An antibody Fv against a bacterial Nif11 domain-containing protein

This site on a bacterial Nif11 domain-containing protein poses a problem of mixed chemistry. A loop and its neighboring helices set acidic groups and a lysine right beside hydrophobic side chains, so an antibody must cover the greasy parts without stranding polar groups away from water. All structures and outcomes here are computed, and real binding may differ.

Target: MITKKTTAEKIEAYLHHETTLAQLVEWSENAMQEGDFDLKDATAISSVISRLGVADVKTFGLSWDECEALLHQLGYSAHVEVTAT

Starting Fv: VH: QVQLQQSGPGLVKPSQTLSLTCGISGDSVSSSSSAWNWLRQSPSRGLEWLGRTLYRGGVENDYAVSMKSRITINPDTSRNQFSLQLNSVTPEDTAVYYCARETFAPDVRGIVFMDVWGRGTLVTVSS VL: QSVLTQPPSASGTPGQRVTISCSGSSSNIGANAVNWYQQVPGKPPKLLIYYNNRRASGVSDRFSGSKSGTSASLAISGLQSEDEADYYCEAWDYSLGEYVFGGGTKLTVL

The two are predicted to dock like this:
């Protein structure tokens, strides 16, 4: 089942460089074809996944600001910590 | 062939509770693929979404922010219906009340729409 | 007041094309699909268009919808007398967590 949480996890994995933009787009396209959506949040989830599914058509993929906006639509927030090494 | 049949009193006195019921045929109130909505319509405010009930591992409710303090929506699986209770009504709550089914569209995954509506119940709040 | 903005009225003559606008914000139309409803006097709203531009079952291809940015539009071509009704736009607003509607547009066929 595709939920707000599972969708946010895909965006998070992309932001952490655990998956590529191409993998995120492919996942999003498969979700729109075969996905089983959580009824409660279906509108928010499908809106985000639809944007993700065309990310490779836009110049320069997904920006940080775009990812933060999509996470916000799902009810999440994102921030970056920078620590000294 | 899903149909919704509304019932309830058309006249309610100020400060009392408005109570309406929507009976369902052709679907189940406990269906995991449908959500059950209440809306209202008045000349001054137009169409307003009031809230919905759905089953998602148990009963879940979503209410419009302006209604949260006064509204309750309850499913009844034994009678296959869902109800609206609106407390402490004023003349501003006078409206035609509608129930509606929200379900997945057949042609686009993850898209929902309100495909079946009840006929409406005029509720007048007056002393 | 309604969250989505529609003109209160529109008119046309038979055979003409009429458009009805719907203006919202980034938290509703900007992020989410738009639905359109037709309401004949004395009847409940009837779903006309969903997902911006998809016609509901049994709806004439004279009806079409579009969305750009935070605005949406309903177009009716080949206007007929039975198209005289009220028309409402609707979208989910993720900031409010609720469905929001336009104030409605009364279409008159002259």
């Amino acid at each position: 089942m595709i939920t707000k949480k599972t969708t946010a996890e895909k965006i998070e994995a992309y932001l952490h460089h655990e998956t590529t933009l191409a993998q995120l787009v492919e996942w999003s396209e498969n979700a729109m074809q075969e996905g089983d959506f959580d009824l409660k949040d279906a509108t928010a989830i499908s809106s985000v996944i639809s944007r993700l599914g065309v990310a490779d058509v836009k110049t320069f993929g997904l920006s940080w600001d775009e990812c933060e906006a999509l996470l916000h639509q799902l009810g999440y927030s994102a921030h970056v910590e920078v620590t000294a090494t | 062939q899903v149909q919704l049949q509304q019932s309830g009193p058309g006249l309610v006195k100020p400060s009392q509770t408005l109570s309406l019921t929507c009976g369902i045929s052709g679907d189940s109130v406990s269906s995991s693929s449908s959500a059950w909505n209440w809306l209202r319509q008045s000349p001054s405010r137009g169409l307003e979404w009031l809230g919905r009930t759905l089953y998602r591992g148990g009963v879940e409710n979503d209410y419009a922010v302006s209604m949260k303090s006064r509204i309750t929506i309850n499913p009844d699986t034994s009678r296959n219906q869902f109800s609206l209770q609106l407390n402490s009504v004023t003349p501003e709550d006078t409206a035609v009340y509608y129930c509606a089914r929200e379900t997945f569209a057949p042609d686009v995954r993850g898209i929902v729409f309100m495909d079946v509506w009840g006929r409406g119940t005029l509720v007048t709040v007056s002393s | 007041q309604s969250v989505l903005t529609q003109p209160p009225s529109a008119s046309g003559t038979p055979g003409q094309r009429v458009t009805i606008s719907c203006s919202g914000s980034s938290s509703n139309i900007g992020a989410n699909a738009v639905n359109w409803y037709q309401q004949v006097p004395g009847k409940p709203p009837k779903l006309l268009i969903y997902y911006n531009n998809r016609r509901a079952s049994g709806v004439s291809d004279r009806f079409s919808g579009s969305k750009s940015g935070t605005s949406a539009s309903l177009a009716i071509s080949g206007l007929q007398s039975e198209d005289e009704a009220d028309y409402y736009c609707e979208a989910w607003d993720y900031s409010l967590g609720e469905y929001v509607f336009g104030g409605g547009t009364k279409l008159t066929v002259l």

Numbering runs sequentially along each chain. Antibody residues are marked VH or VL, and unmarked residues belong to the target.

In the starting design, which serves as the first lead, CDR-H2 sits over Asp38, Leu39 and Lys40. CDR-H3 covers much of the stretch from Met32 to Phe37 and reaches Ala42 and Ser46, while VL meets Thr43, Ser47 and Gln73.

Status of VH Ser34Tyr, VH Leu54Asn and VH Glu60Gln: predicted affinity is greatly diminished versus the current lead. VH Ser34 in CDR-H1 grazes Leu39. In CDR-H2, VH Leu54 lies against Leu39 and Lys40, and VH Glu60 forms a salt bridge with Lys40. The mutant has no reliable pose, but giving up both hydrophobic cover and a complementary charge is a plausible cost.

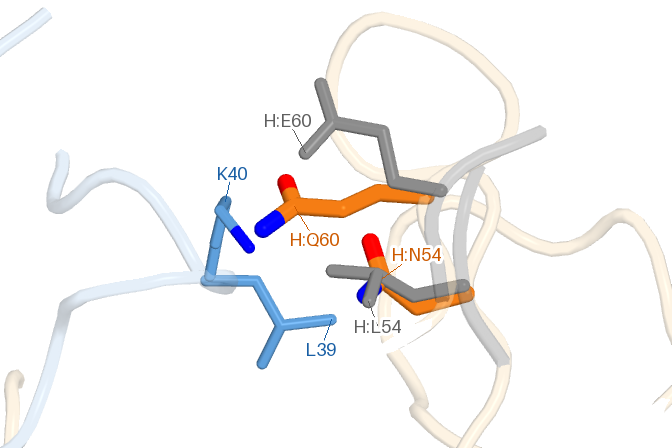
VH Glu60Gln and VH Leu54Asn near Leu39 and Lys40, overlaid on the lead's pose, with old side chains gray, new ones orange and target residues blue. Dashes in these pictures mark polar contacts in a single prediction; the text goes by what most predictions agree on, which may be fewer bonds.

Judged against the current lead, the mutant with VH Arg56Ser and VH Arg109Lys has a firmer predicted hold. In CDR-H2, VH Ser56 replaces a salt bridge to Asp38 with a hydrogen bond and still touches Lys40. In CDR-H3, VH Lys109 covers the same residues as the arginine, trading hydrogen bonds to the Gln33 and Gly35 backbone for a main-chain bond with Met32. VH Ala35 settles against Leu39 and VH Ile111 against Met32, though VL Asn32 leaves Thr43. The added hydrophobic packing may explain the gain. Both mutations carry forward.

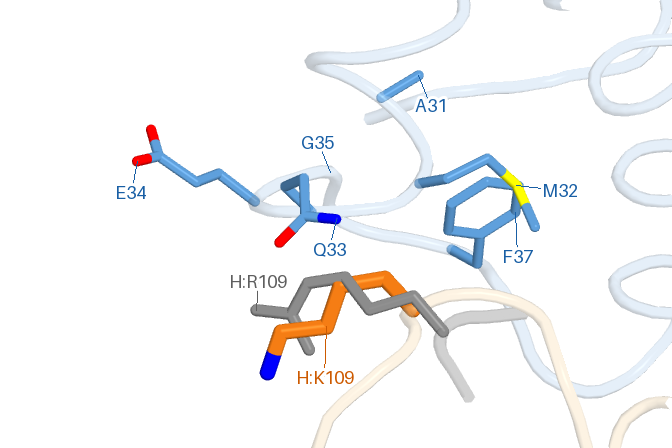
VH Arg109Lys beside target residues Ala31 to Gly35 and Phe37.

Binding with VH Val108Ile, VH Lys109Arg and VL Tyr99Ile is predicted to improve. The larger VH Ile108 in CDR-H3 rests against Met32, which valine only brushes. VH Arg109 keeps the main-chain bond to Met32 and adds hydrogen bonds to the Glu34 and Gly35 backbone and a salt bridge with Asp36, as suits a guanidinium group with several donors. VL Ile99 in CDR-L3 gives up a faint contact with Thr43. The contributions cannot be separated, and all three mutations enter the current lead.

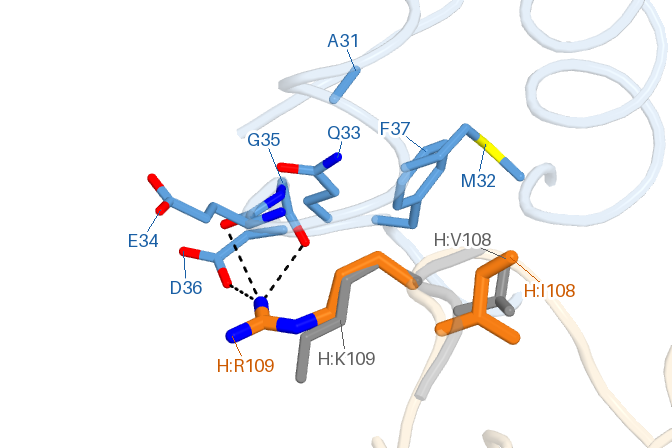
VH Lys109Arg and VH Val108Ile along target residues Ala31 to Phe37.

VH Ser34Pro with VL Trp92Phe is expected to weaken binding sharply. Proline grazes Leu39 as serine does, and the smaller ring in CDR-L3 still meets Thr43 and Ala44. VH Arg109 loses its bond to the Glu34 backbone, but the contacts hardly account for so large a drop.

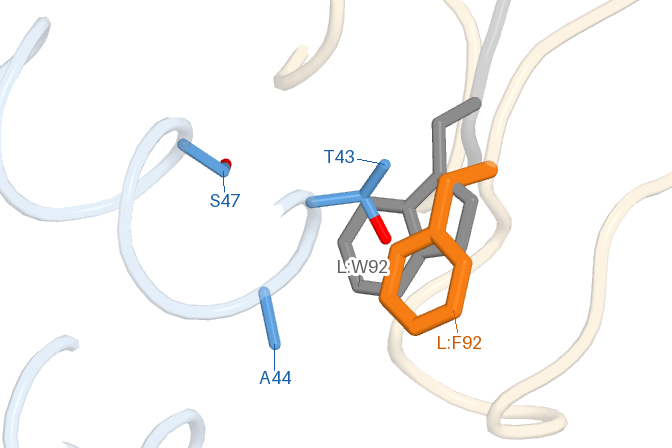
VL Trp92Phe beside Thr43, Ala44 and Ser47.

With VH Ser34Pro, VH Ile111Leu and VL Trp92Phe, the Fv is predicted to bind far less avidly. This is the previous mutant plus a change in the CDR-H3 isoleucine lying against Met32. The pose now becomes uncertain, hinting that side-chain branching matters there, although the other two mutations already fare badly without it.

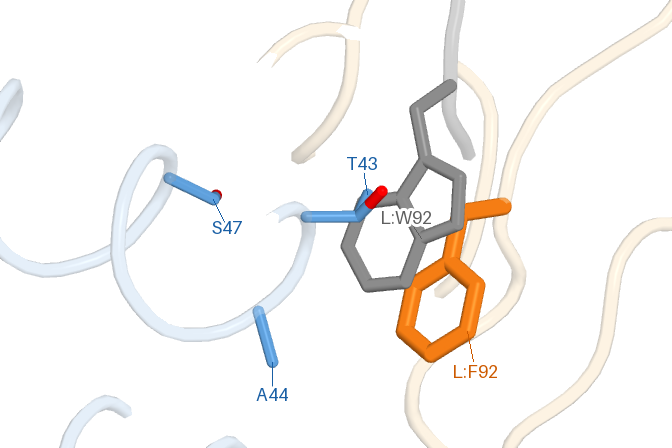
VL Trp92Phe with target residues Thr43, Ala44 and Ser47.

Status of VH Leu54His and VH Glu60Arg: modelled affinity falls far below the current lead's. Both original residues lie against Lys40, with the leucine also covering Leu39. No dependable complex emerges. Histidine is a more polar partner for Leu39, and arginine could repel Lys40.

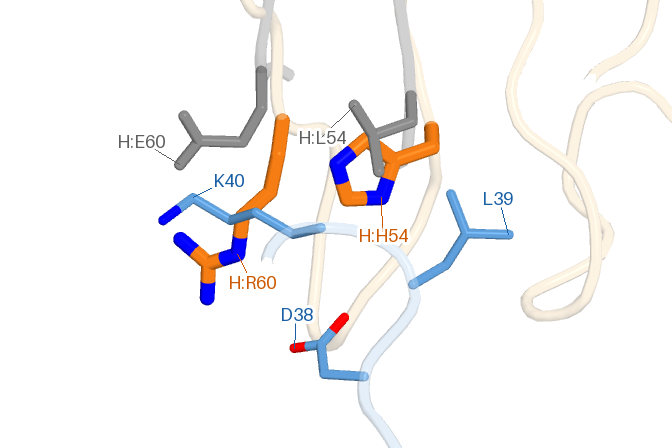
VH Leu54His and VH Glu60Arg near Asp38, Leu39 and Lys40.

Judged against the current lead, VH Ser34Thr, VH Phe104Tyr and VH Ile108Pro give a much looser predicted hold, with no trustworthy pose. In the lead, VH Ser34 skims Leu39, VH Phe104 of CDR-H3 nestles among Phe37, Leu39 and Ala42, and VH Ile108 covers Met32. A hydroxyl may sit poorly in that nonpolar patch, and proline may distort the loop.

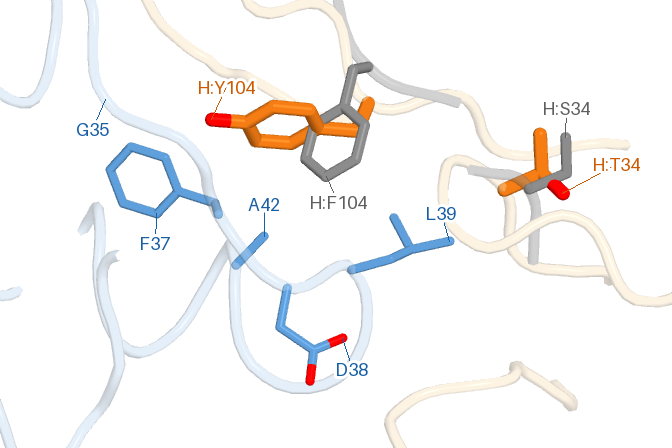
VH Phe104Tyr and VH Ser34Thr overlaid on the lead's pose, near Phe37, Leu39 and Ala42.

Binding with VH Arg109Lys and VH Ile111Leu is predicted to worsen. Lysine keeps the main-chain bond to Met32 but loses the bonds to Glu34 and Gly35, the Asp36 salt bridge and some packing. Leucine only skims Met32. Lysine has appeared in an improved mutant, so any advantage of arginine probably depends on its surroundings.

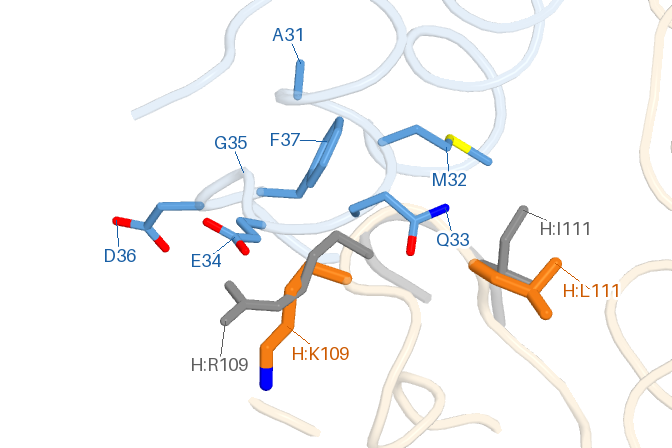
VH Arg109Lys and VH Ile111Leu beside target residues Ala31 to Phe37.

VH Arg109Gln with VH Ile111Val greatly weakens computed binding. Glutamine preserves the packing and the main-chain bond, yet loses the salt bridge and the bonds to Glu34 and Gly35. The shorter valine leaves Met32 and just reaches Ser46. Covering this acidic stretch without a positive charge may be insufficient, though the lost Met32 contact could also matter.

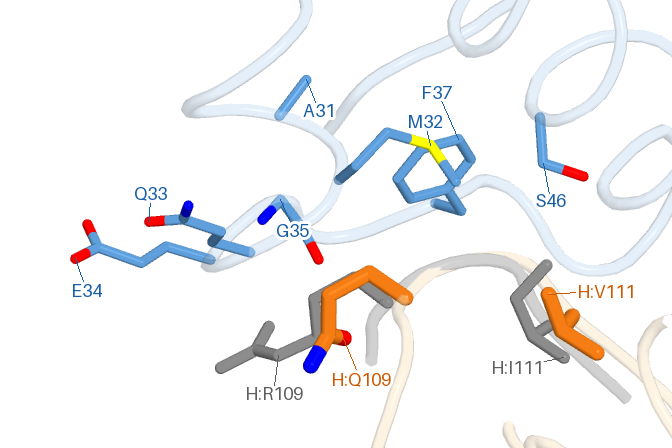
VH Arg109Gln and VH Ile111Val with Met32, Glu34, Gly35 and Ser46.

With VH Arg52Phe and VH Glu60Pro, the Fv is expected to bind much less avidly. In the lead's CDR-H2, VH Arg52 hydrogen-bonds to the Lys40 backbone and VH Glu60 rests against that residue. The mutant cannot be placed reliably. Phenylalanine has no side-chain donor, and proline may disturb the local backbone.

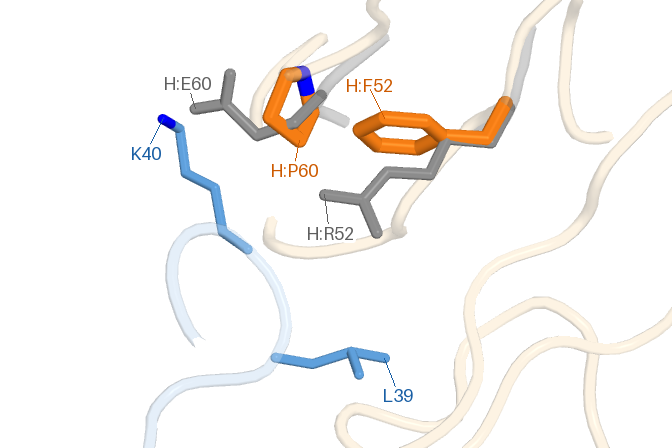
VH Arg52Phe and VH Glu60Pro overlaid on the lead's pose, near Leu39 and Lys40.

Status of VH Ser33Gln, VH Ser56Glu and VH Arg109Leu: predicted affinity is sharply reduced, and the pose is unresolved. VH Ser33 in CDR-H1 has only marginal contact with Leu39. The other changes seem likelier causes, since glutamate replaces a hydrogen-bond partner of Asp38 with a like charge, and leucine cannot reproduce arginine's polar bonds with Glu34, Gly35 and Asp36.

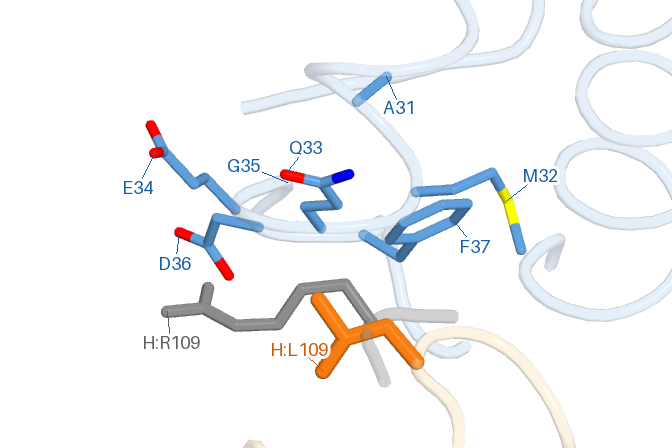
VH Arg109Leu along target residues Ala31 to Phe37.

Judged against the current lead, the mutant with VH Gly110Leu, VL Asn32Thr and VL Tyr94Leu has a far looser modelled grip. In the lead, the CDR-H3 glycine bonds to Ser46 through its backbone, the CDR-L1 asparagine bonds to Ser47, and the CDR-L3 tyrosine leans on Gln73. No convincing pose remains, perhaps because leucine crowds a close backbone approach.

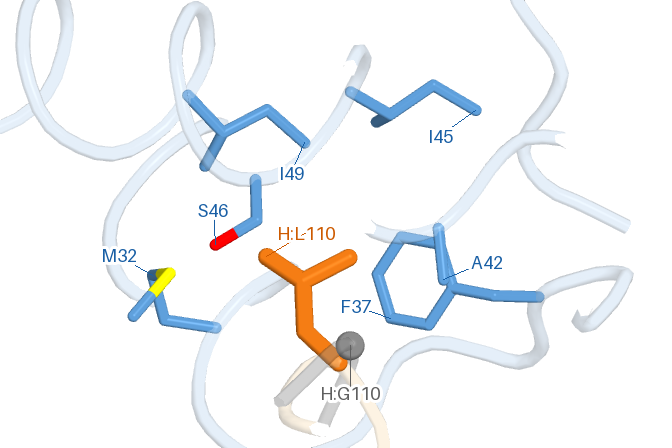
VH Gly110Leu among Met32, Phe37, Ala42, Ile45, Ser46 and Ile49.

Binding with VH Ser56Thr, VH Val112Ile and VL Trp92Ala is predicted to worsen considerably. Threonine stays against Lys40 but loses the Asp38 hydrogen bond. VH Ile112 in CDR-H3 adds only a faint touch on Ala42. Alanine gives up the indole's cover of Thr43 and Ala44, merely brushing Thr43, and VH Ala35 comes off Leu39. These losses probably add up.

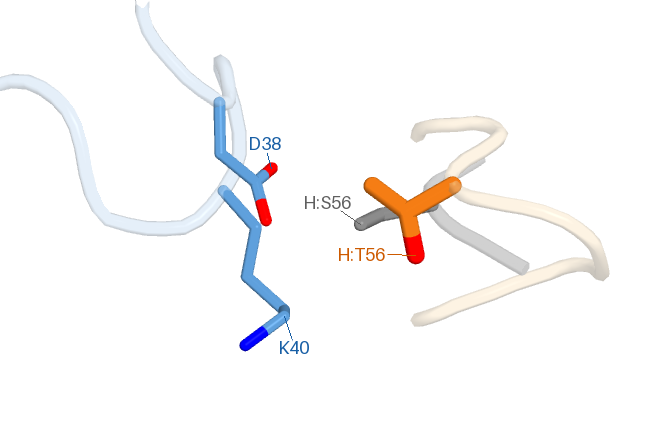
VH Ser56Thr beside Asp38 and Lys40.

VH Ser34Tyr with VH Ser56Arg is expected to weaken binding substantially. Tyrosine still only grazes Leu39. Arginine forms salt bridges with Asp38 and Asp41, while VH Glu60 and VH Asp62 pair with Lys40. However, VH Arg52 comes close to the like charge of Lys40, VH Ala35 leaves Leu39, and VH Arg109 loses its Glu34 bond. The new ion pairs apparently fail to compensate, perhaps because charged groups pay a price for shedding water.

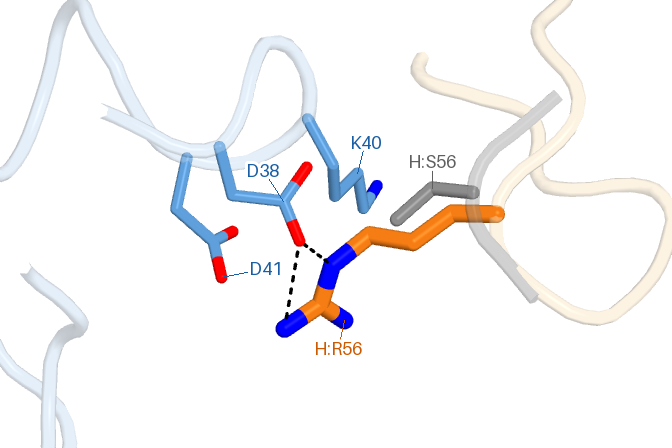
VH Ser56Arg with Asp38, Lys40 and Asp41.

With VH Pro106Lys, VH Ile108Val and VH Arg109Lys, the Fv is predicted to bind far less avidly. Valine retreats from Met32, and VH Lys109 lacks arginine's bonds to Glu34, Gly35 and Asp36. Both residues occur together in an earlier lead, however. VH position 106 makes no stable target contact either way, so losing proline may cost something indirectly, through the shape of CDR-H3.

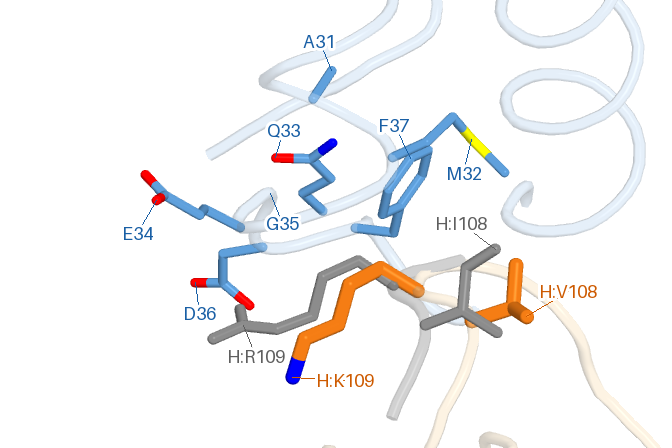
VH Arg109Lys and VH Ile108Val beside target residues Ala31 to Phe37.

Status of VH Gly110Ala and VL Trp92Ala: computed affinity is heavily diminished, with no settled pose. Even a methyl group may hinder the backbone's approach to Ser46, but removing the ring that covers Thr43 and Ala44 could equally be responsible.

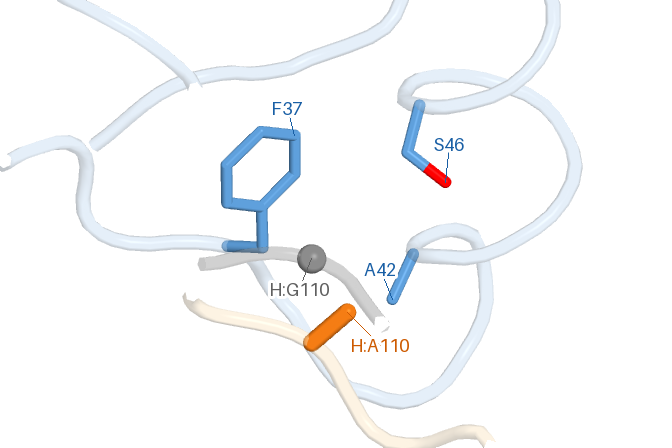
VH Gly110Ala overlaid on the lead's pose, near Phe37, Ala42 and Ser46.

Judged against the current lead, VH Phe104Trp, VH Ile108Phe and VH Gly110Arg leave a much looser predicted hold. All enlarge CDR-H3 where it already meets the target, at the Phe37 patch, Met32 and Ser46 respectively. Crowding is plausible, though the pose is too uncertain to show it.

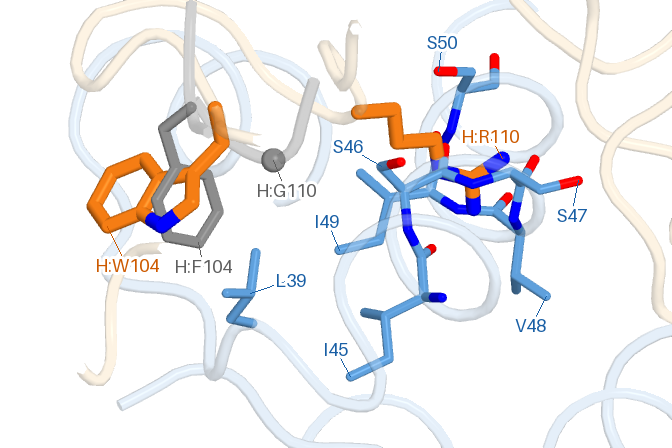
VH Gly110Arg and VH Phe104Trp overlaid on the lead's pose, near Leu39 and Ile45 to Ser50.

Binding with VH Arg52Tyr and VL Ala31Glu is predicted to worsen markedly. Tyrosine retains a hydrogen bond to the Lys40 backbone. In CDR-L1, glutamate reaches Arg51, whereas alanine just skims Ser47. VH Ala35 loses Leu39 and VH Arg109 loses its Glu34 bond, suggesting a shifted fit, but the local contacts explain little.

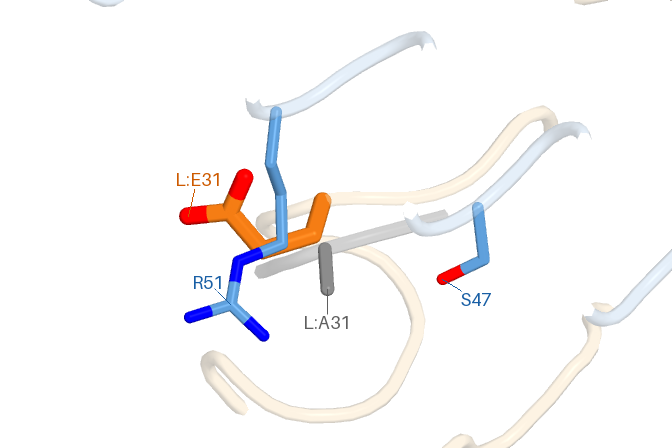
VL Ala31Glu near Ser47 and Arg51.

The best design overall carries VH Arg56Ser, VH Val108Ile and VL Tyr99Ile, with VH Arg109 restored. It is predicted to bind better than the starting Fv, with moderate confidence in its modelled interface.

Final Fv: VH: QVQLQQSGPGLVKPSQTLSLTCGISGDSVSSSSSAWNWLRQSPSRGLEWLGRTLYSGGVENDYAVSMKSRITINPDTSRNQFSLQLNSVTPEDTAVYYCARETFAPDIRGIVFMDVWGRGTLVTVSS VL: QSVLTQPPSASGTPGQRVTISCSGSSSNIGANAVNWYQQVPGKPPKLLIYYNNRRASGVSDRFSGSKSGTSASLAISGLQSEDEADYYCEAWDYSLGEIVFGGGTKLTVL

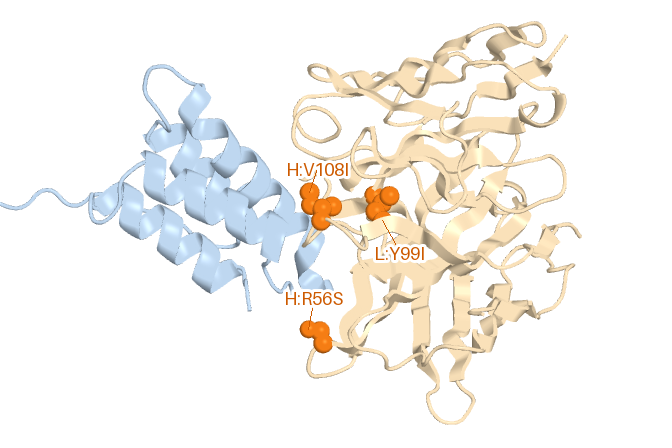
The final complex, with the target pale blue, the Fv pale orange and side chains that differ from the start as orange spheres.

The predictions favor a closely fitted CDR-H3: VH Phe104 on Phe37, Leu39 and Ala42, VH Ile108 and VH Ile111 on Met32, VH Arg109 bonding to the Glu34 and Gly35 backbone and to Asp36, and VH Gly110 allowing a close approach to Ser46. Around Asp38 to Lys40, they favor a small hydrogen-bonding VH Ser56, nonpolar VH Ala35 and VH Leu54, a donor in VH Arg52, and acidic VH Glu60. VL contributes the broad ring of VL Trp92 over Thr43 and Ala44, polar VL Asn32 at Ser47, and aromatic VL Tyr94 at Gln73.

They disfavor added bulk in CDR-H3, a neutral residue at VH 109, a smaller side chain at VL 92, and gaining salt bridges at the expense of packing. Every mutant that replaces VH Ser34 also fares poorly, despite its slight contact. Because no mutation is tried alone, these preferences are inferences from combinations.